Side-chain choices for a minibinder against PatD

The site on the cyanobacterial heterocyst frequency control protein PatD poses a mixed chemical problem. Hydrophobic side chains lie among arginines, glutamines and other polar residues, spread over helices and a connecting loop, so a binder has to cover greasy surface while accommodating the charged and hydrogen-bonding groups beside it.

The target sequence is: MTFTATVDALHAYTQQLAQFQGDLGQADILQQAKELQRFFNQTLWPNINQLELSQNQPQWRSAITEMHRHMRLLAVEVNFIQSARQSRTYQQRLGQISHRLEQLQGFTQVLITLCAQ

The starting binder, a helical design of 92 residues, is: SLEEFKNALKAFLEAGKDPGIPPKEAAELLRTNMKLTVDDVKEILKEEGDKKLVRDLAKVMKEFAKEFAKEGLLEMRDILKESAKELEDAVN

Folding the sequences together gives this model.
Amino acid sequence: MTFTATVDALHAYTQQLAQFQGDLGQADILQQAKELQRFFNQTLWPNINQLELSQNQPQWRSAITEMHRHMRLLAVEVNFIQSARQSRTYQQRLGQISHRLEQLQGFTQVLITLCAQ
Amino acid sequence: SLEEFKNALKAFLEAGKDPGIPPKEAAELLRTNMKLTVDDVKEILKEEGDKKLVRDLAKVMKEFAKEFAKEGLLEMRDILKESAKELEDAVN
């Protein structure tokens, strides 16, 4: 895994997160979550987990650990979207997912910033 | 719907067992989702009067509370017990 491939994967993931967040409530949430999870597991994680930085490796390791944790929590939140019966409750669960996506975007930006150092 | 709810609780059980997830964070997420579920079910009870659905959901919550206790996830167990009691009170 190369440094360039890792930076490219981070930027692609950022765009997928933004698209998922922008499409909340208008598209199949389960399908979107599956596609994001597939990219994370098959492309992003192998690159970010194996990259070694000359500086800030503890900050890198902390940020990728948080991203992995938030991806697992996102999967849980997406599973609950199917149980909502009332429109207001469904919207509140979408808000939970949106917030989770914001957390993932924040950690992704930390990684991009660390790559620029 | 009842099966979907069970599957969602199973996913929470697995998340609570994950050493990479702080137990307090998993518990807070469960608490938020149980409050939304209880609110949703109470509105359905008022609109449709389906007491059996409410009792079935409370039973599932209590069954899963035992599973969380077996895994040592006591805060999550308590959240489910509290939610189940709230549903039972709504039908009585």
């Amino acid at each position: 895994m190369t440094f360039t491939a890792t930076v490219d994967a981070l930027h692609a993931y950022t765009q997928q997160l933004a698209q998922f967040q922008g499409d909340l409530g208008q598209a199949d949430i389960l399908q979107q979550a599956k596609e994001l999870q597939r990219f994370f597991n098959q492309t992003l994680w192998p690159n970010i987990n194996q990259l070694e930085l000359s500086q800030n490796q503890p900050q890198w390791r902390s940020a990728i650990t948080e991203m992995h944790r938030h991806m697992r929590l996102l999967a849980v939140e997406v599973n609950f979207i199917q149980s909502a019966r009332q429109s207001r409750t469904y919207q509140q669960r979408l808000g939970q997912i949106s917030h989770r996506l914001e957390q993932l975007q924040g950690f992704t930006q930390v990684l991009i910033t660390l790559c620029a150092q | 719907s009842l099966e979907e709810f069970k599957n969602a609780l199973k996913a929470f059980l697995e998340a609570g067992k994950d050493p990479g997830i702080p137990p307090k964070e998993a518990a807070e997420l469960l608490r938020t989702n149980m409050k939304l579920t209880v609110d949703d079910v109470k509105e359905i009870l008022k609109e449709e009067g389906d007491k059996k659905l409410v009792r079935d959901l409370a039973k599932v919550m209590k069954e899963f509370a035992k599973e969380f206790a077996k895994e040592g996830l006591l805060e999550m167990r308590d959240i489910l017990k509290e939610s189940a009691k709230e549903l039972e009170d709504a039908v009585n």

Every structure here, and every gain, loss or tie, is a computational estimate and not a measurement. Each round edits the current lead, the best design so far, which at first is the starting binder.

Round 1 makes the edit P22D in the loop between the binder's first two helices, where Pro22 rests against target Arg69. Placed in the current lead, it shifts predicted binding unfavorably. The variant cannot be positioned on the target with confidence, so its contacts are unknown. An acid near an arginine looks attractive, but proline's rigid ring may matter more for holding the loop in shape.

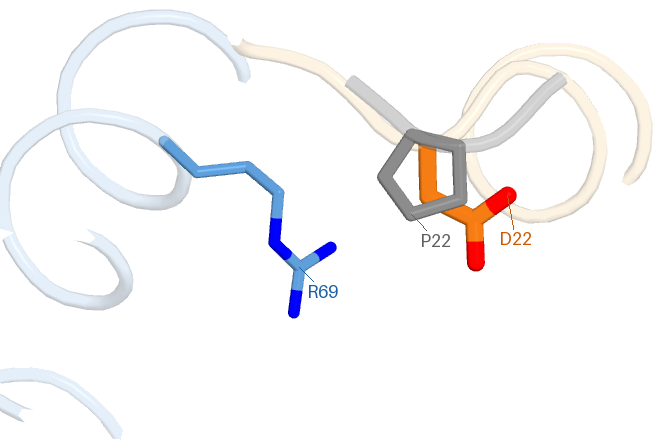
The P22D edit beside target Arg69, with the old side chain in gray, the new one in orange and target residues in blue. Dashes in these pictures mark polar contacts in a single prediction; the description keeps to bonds found in a majority of the models.

Round 2 tries A15L in helix 1, where binder Ala15 only grazes target Val76. The binder bearing it is predicted to perform like the current lead. Leucine reaches target Arg72, Leu73 and Val76, but binder Ile21 leaves Leu73 and binder Glu25 loses its salt bridge to target Arg100. The gains and losses may cancel, and the edit is set aside.

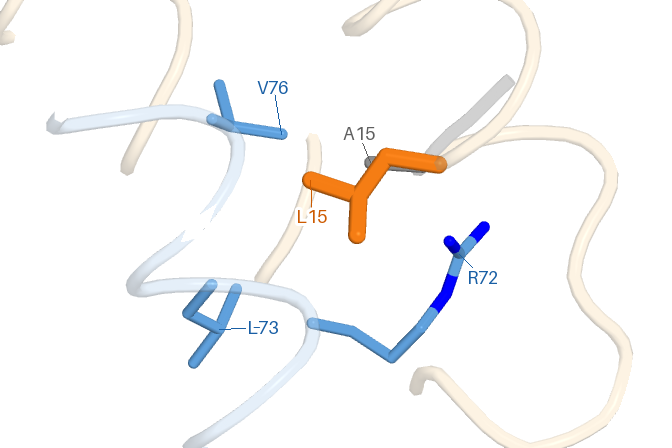
The A15L edit with target Arg72, Leu73 and Val76.

Round 3 introduces D18H at a binder loop aspartate that lies against target Arg72 and forms a salt bridge with it. For this variant, binding is expected to deteriorate. No reliable bound arrangement emerges. Histidine is mostly neutral, so loss of the charge pair is the likely cost.

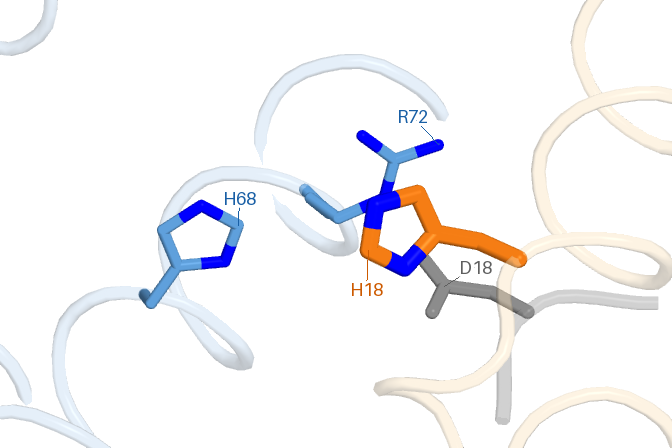
The D18H edit with target His68 and Arg72.

Round 4 replaces the same partner of target Arg72 through D18K. The edit moves computed binding in the wrong direction, again with no dependable model of the complex. Lysine would set one positive charge beside another. Both substitutions remove the acid, which suggests that its negative charge is what counts, and Asp18 stays.

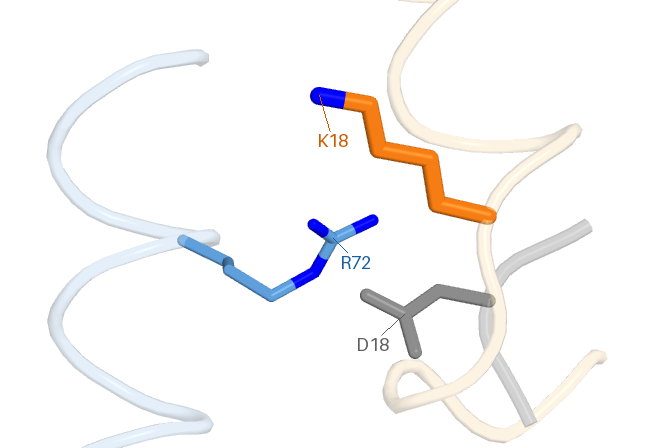
The D18K edit beside target Arg72.

Round 5 makes N33Q in helix 2, where binder Asn33 touches target Phe80 and makes a backbone hydrogen bond to target Arg93. The variant outperforms the current lead in the predictions and replaces it. Gln33 keeps both contacts and adds side-chain hydrogen bonds to target Arg93 and Gln96, probably because the extra methylene brings its amide within reach. Elsewhere, binder Leu53 comes to rest on target Arg85.

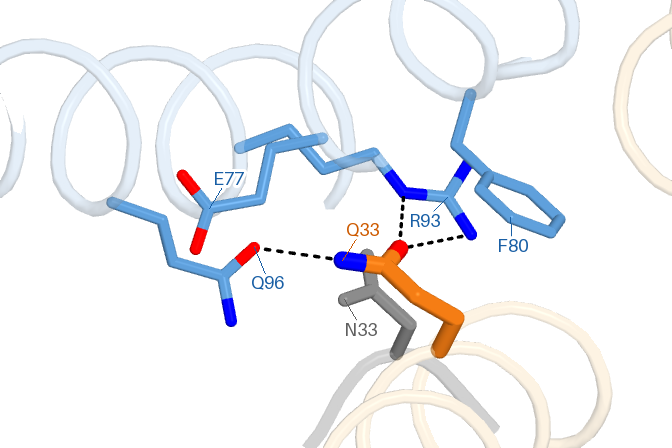
The N33Q edit with target Glu77, Phe80, Arg93 and Gln96.

Round 6 tests A15S, adding a hydroxyl to the binder alanine that skims target Val76. Predicted binding persists essentially unchanged. Serine makes the same marginal contact, so the position appears tolerant of a small polar group as well as a larger hydrophobic one. The current lead keeps alanine.

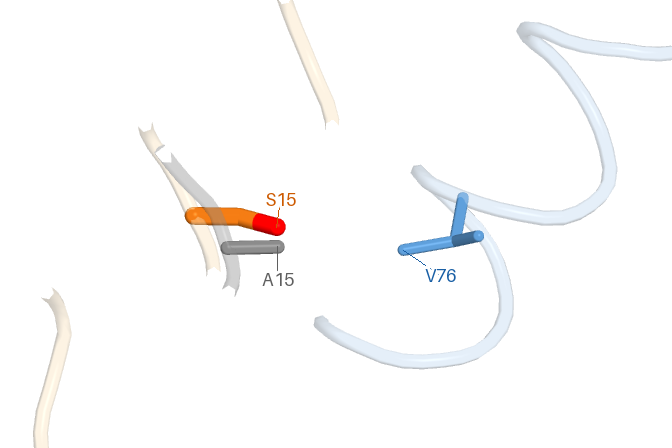
The A15S edit beside target Val76.

Round 7 applies L36V in helix 2, where binder Leu36 lies against target Gln92 and Arg93. In the current lead, this edit shifts predicted binding sharply for the worse, and the binder's placement becomes uncertain. Valine may be too short to cover the aliphatic stems of those polar residues, and its branching next to the backbone suits a helix less well.

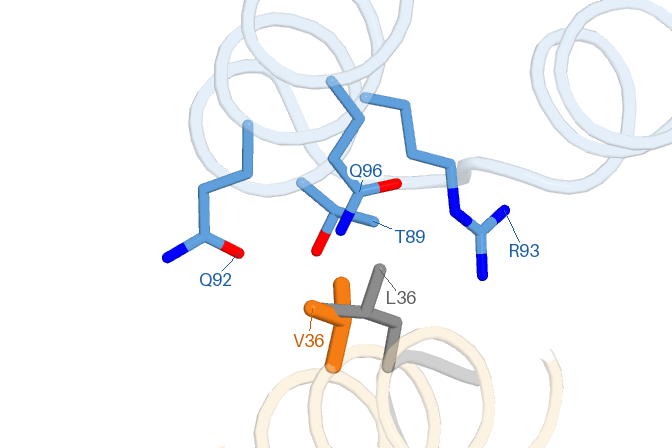
The L36V edit with target Thr89, Gln92, Arg93 and Gln96.

Round 8 makes D40W further along helix 2. Binder Asp40 sits against target Arg85 and Thr89, hydrogen bonding to the backbone of the former and the side chain of the latter. The binder bearing tryptophan is predicted to fall far short of the current lead. There is no trustworthy pose to inspect, but a bulky indole probably crowds the target loop, and it cannot accept hydrogen bonds as a carboxylate does.

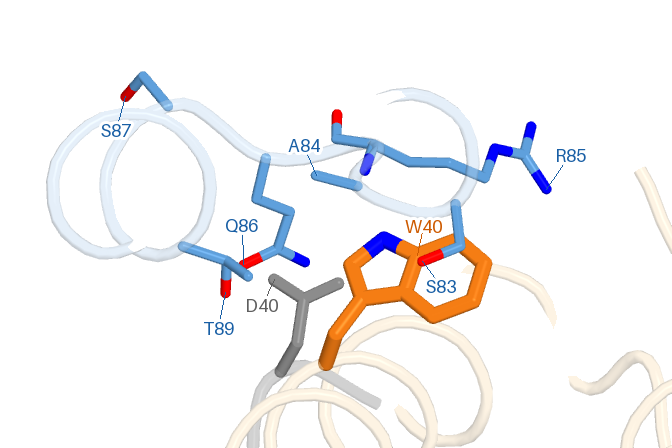
The D40W edit with target Ser83 through Ser87 and Thr89.

Round 9 combines F5I and L53K. Binder Phe5 in helix 1 touches target Phe80, and binder Leu53 in helix 3 touches target Arg85. Binding is expected to stay about the same. Ile5 only brushes target Ser83 and Lys53 holds no lasting contact, while binder Glu4 gains contact with Ser83. Neither original contact seems essential, although the pair hides individual effects. Neither edit is carried forward.

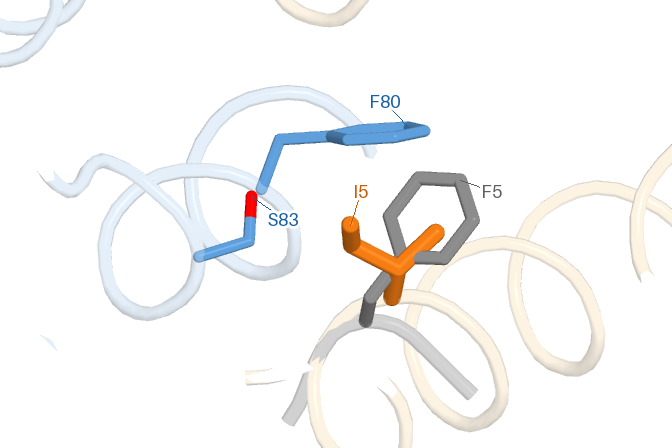
The F5I edit with target Phe80 and Ser83.

Round 10 tries L57Y in helix 3, where binder Leu57 has no consistent contact with the target. The edit shifts computed binding favorably and joins the current lead. Tyr57 reaches target Arg85. An aromatic ring offers a broad face to arginine's long chain and flat guanidinium, and this added coverage of the target loop plausibly explains the gain.

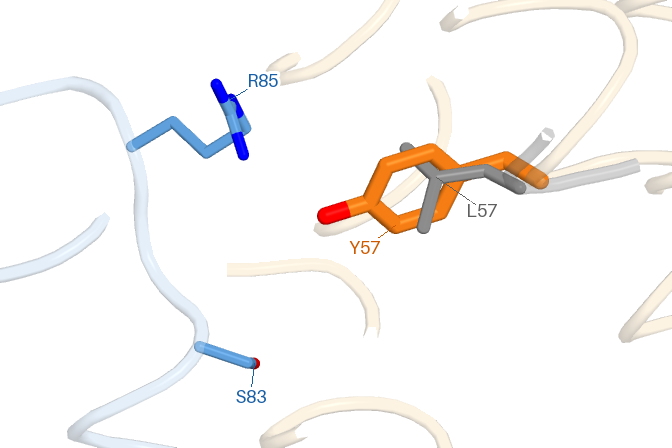
The L57Y edit with target Ser83 and Arg85.

Round 11 makes Q33Y, replacing the binder glutamine that touches target Phe80 and hydrogen bonds to Arg93 and Gln96. The variant is predicted to underperform the current lead by a wide margin. Tyr33 contacts target Glu77, Phe80, Arg93 and Gln96 but makes none of the former hydrogen bonds, and binder Thr37 loses its own bond to Arg93. The ring seems to disrupt a polar network that glutamine serves better than either asparagine or tyrosine. A new salt bridge from binder Asp40 to Arg93 does not compensate.

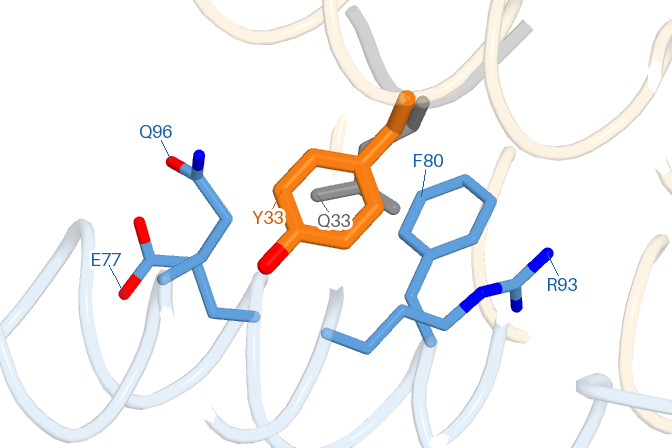
The Q33Y edit with target Glu77, Phe80, Arg93 and Gln96.

Round 12 pairs A15L with D40E. Binder Ala15 scarcely meets target Val76, while Asp40 now hydrogen bonds to target Thr89 and to the backbone of Arg85 and Gln86. Predicted binding improves, and both edits enter the current lead. Leu15 covers target Arg72, Leu73 and Val76, and Glu40 preserves the hydrogen bonds while also reaching target Ala84. The longer acid may fit the loop better, but A15L was neutral only in an earlier background and D40E is untested alone, so the credit belongs to the pair.

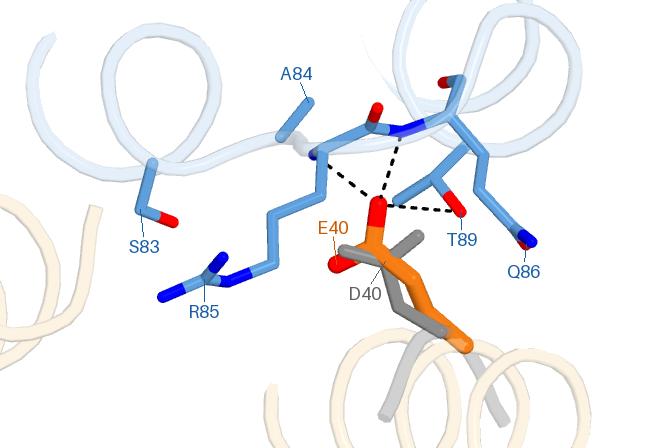
The D40E edit with target Ser83, Ala84, Arg85, Gln86 and Thr89.

Round 13 introduces E4N near the start of helix 1, where binder Glu4 lies against target Gln82 and Ser83. The edit leaves modelled binding where it was and is not kept. Asn4 retains both contacts and adds a hydrogen bond to the backbone of Gln82. At the edge of an interface, such a bond may do little more than replace one to water.

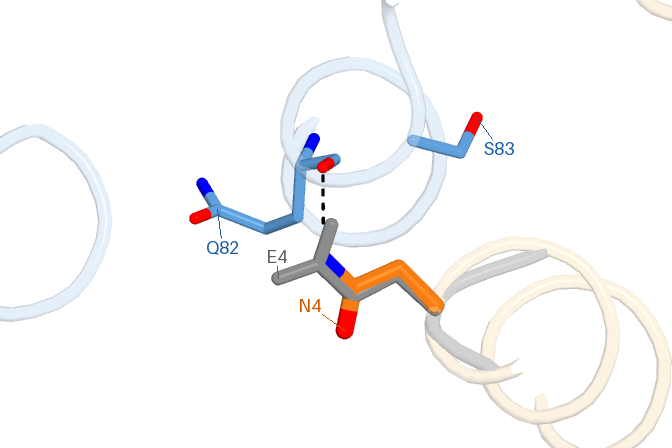
The E4N edit with target Gln82 and Ser83.

Round 14 makes F12A in helix 1, removing a binder ring that rests on target Val76 and Phe80. The binder bearing it is predicted to outperform the current lead and takes its place. Ala12 hardly reaches either residue. Binder Ala11 now meets target Asn79, and binder Leu29 trades contact with target Glu77 for Leu73. The contacts do not clearly explain the gain, though removing the ring may let its neighbors settle more comfortably.

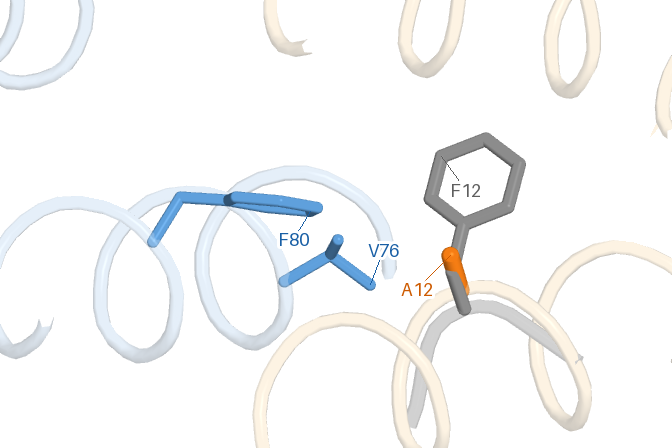
The F12A edit with target Val76 and Phe80.

Round 15 tests L29Y in helix 2, where binder Leu29 covers target Leu73 and Val76. Binding is expected to weaken, so leucine stays. Tyr29 keeps those contacts and hydrogen bonds to target Glu77 and the backbone of Leu73. However, binder Gln33 loses its bond to target Gln96, and binder Ile21 leaves target Arg72. Accommodating the larger ring probably costs more nearby than the new bonds return.

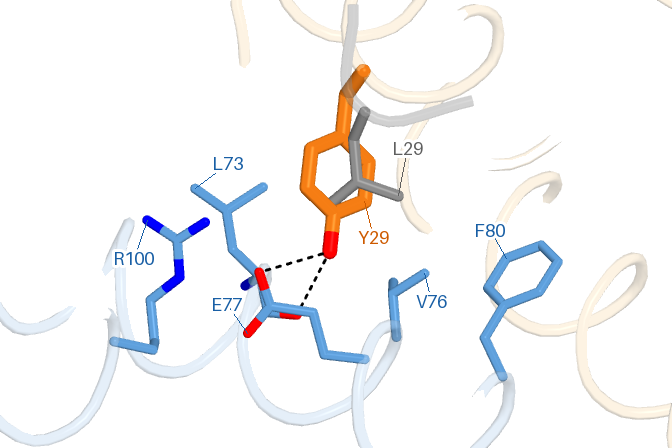
The L29Y edit with target Leu73, Val76, Glu77, Phe80 and Arg100.

Round 16 combines A11T and T37Y. Binder Ala11 in helix 1 touches target Asn79, and binder Thr37 in helix 2 hydrogen bonds to target Arg93. Together the edits cause a large drop in predicted binding and are discarded. Thr11 still touches Asn79, while Tyr37 contacts target Phe80, Ser83 and Arg93, bonding to Ser83 and the Phe80 backbone instead of Arg93. Binder Gln33 loses its backbone bond to Arg93, and binder Tyr57 loses both packing and a hydrogen bond with target Arg85. Tyrosine's bulk is a plausible cause, but neither edit is isolated.

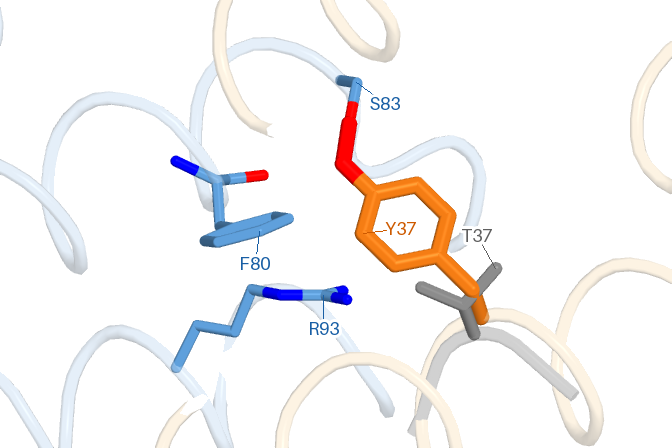
The T37Y edit with target Phe80, Ser83 and Arg93.

Round 17 applies E43Q in helix 2, where binder Glu43 leans on target Gln86. The variant is computed to perform like the current lead and is not adopted. Gln43 makes the same contact, which suggests that the charge matters little here.

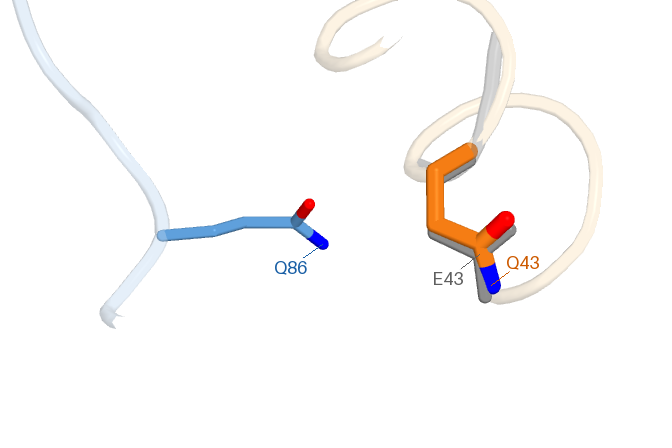
The E43Q edit beside target Gln86.

The best design overall is the lead from round 14, which carries F12A, A15L, N33Q, D40E and L57Y. It ranks far above the start in the predictions, and its interface is modelled with confidence.

Its sequence is: SLEEFKNALKAALELGKDPGIPPKEAAELLRTQMKLTVDEVKEILKEEGDKKLVRDYAKVMKEFAKEFAKEGLLEMRDILKESAKELEDAVN

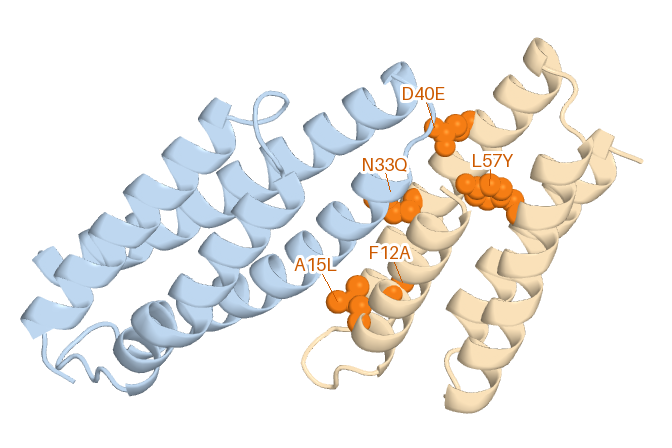
The whole final complex, with the target in pale blue, the binder in pale orange and side chains that differ from the start as orange spheres.

Against this target, the predictions favor an interface built around binder helix 2. They favor glutamine at position 33 to hydrogen bond with target Arg93 and Gln96, leucine at 36 against Gln92 and Arg93, and an acid at 40 to engage Thr89 and the backbone of the target loop. A small hydroxyl side chain at 37 probably supports the same network around Arg93. In the binder loop, they favor aspartate at 18 opposite target Arg72 and proline at 22 beside Arg69, and in helix 3, tyrosine at 57 against target Arg85.

Over the target's hydrophobic patch of Leu73, Val76 and Phe80, the predictions favor modest aliphatic side chains: leucine at binder position 29 and, with Leu15 present, alanine at 12. Binder positions 4 and 43 appear tolerant of the polar swaps tried. The changes to avoid are removing the acid at 18, replacing the proline at 22 with an acid, shortening the leucine at 36, and placing large aromatic rings at 29, 33, 40 and probably 37, where added bulk appears to come at the expense of existing hydrogen bonds.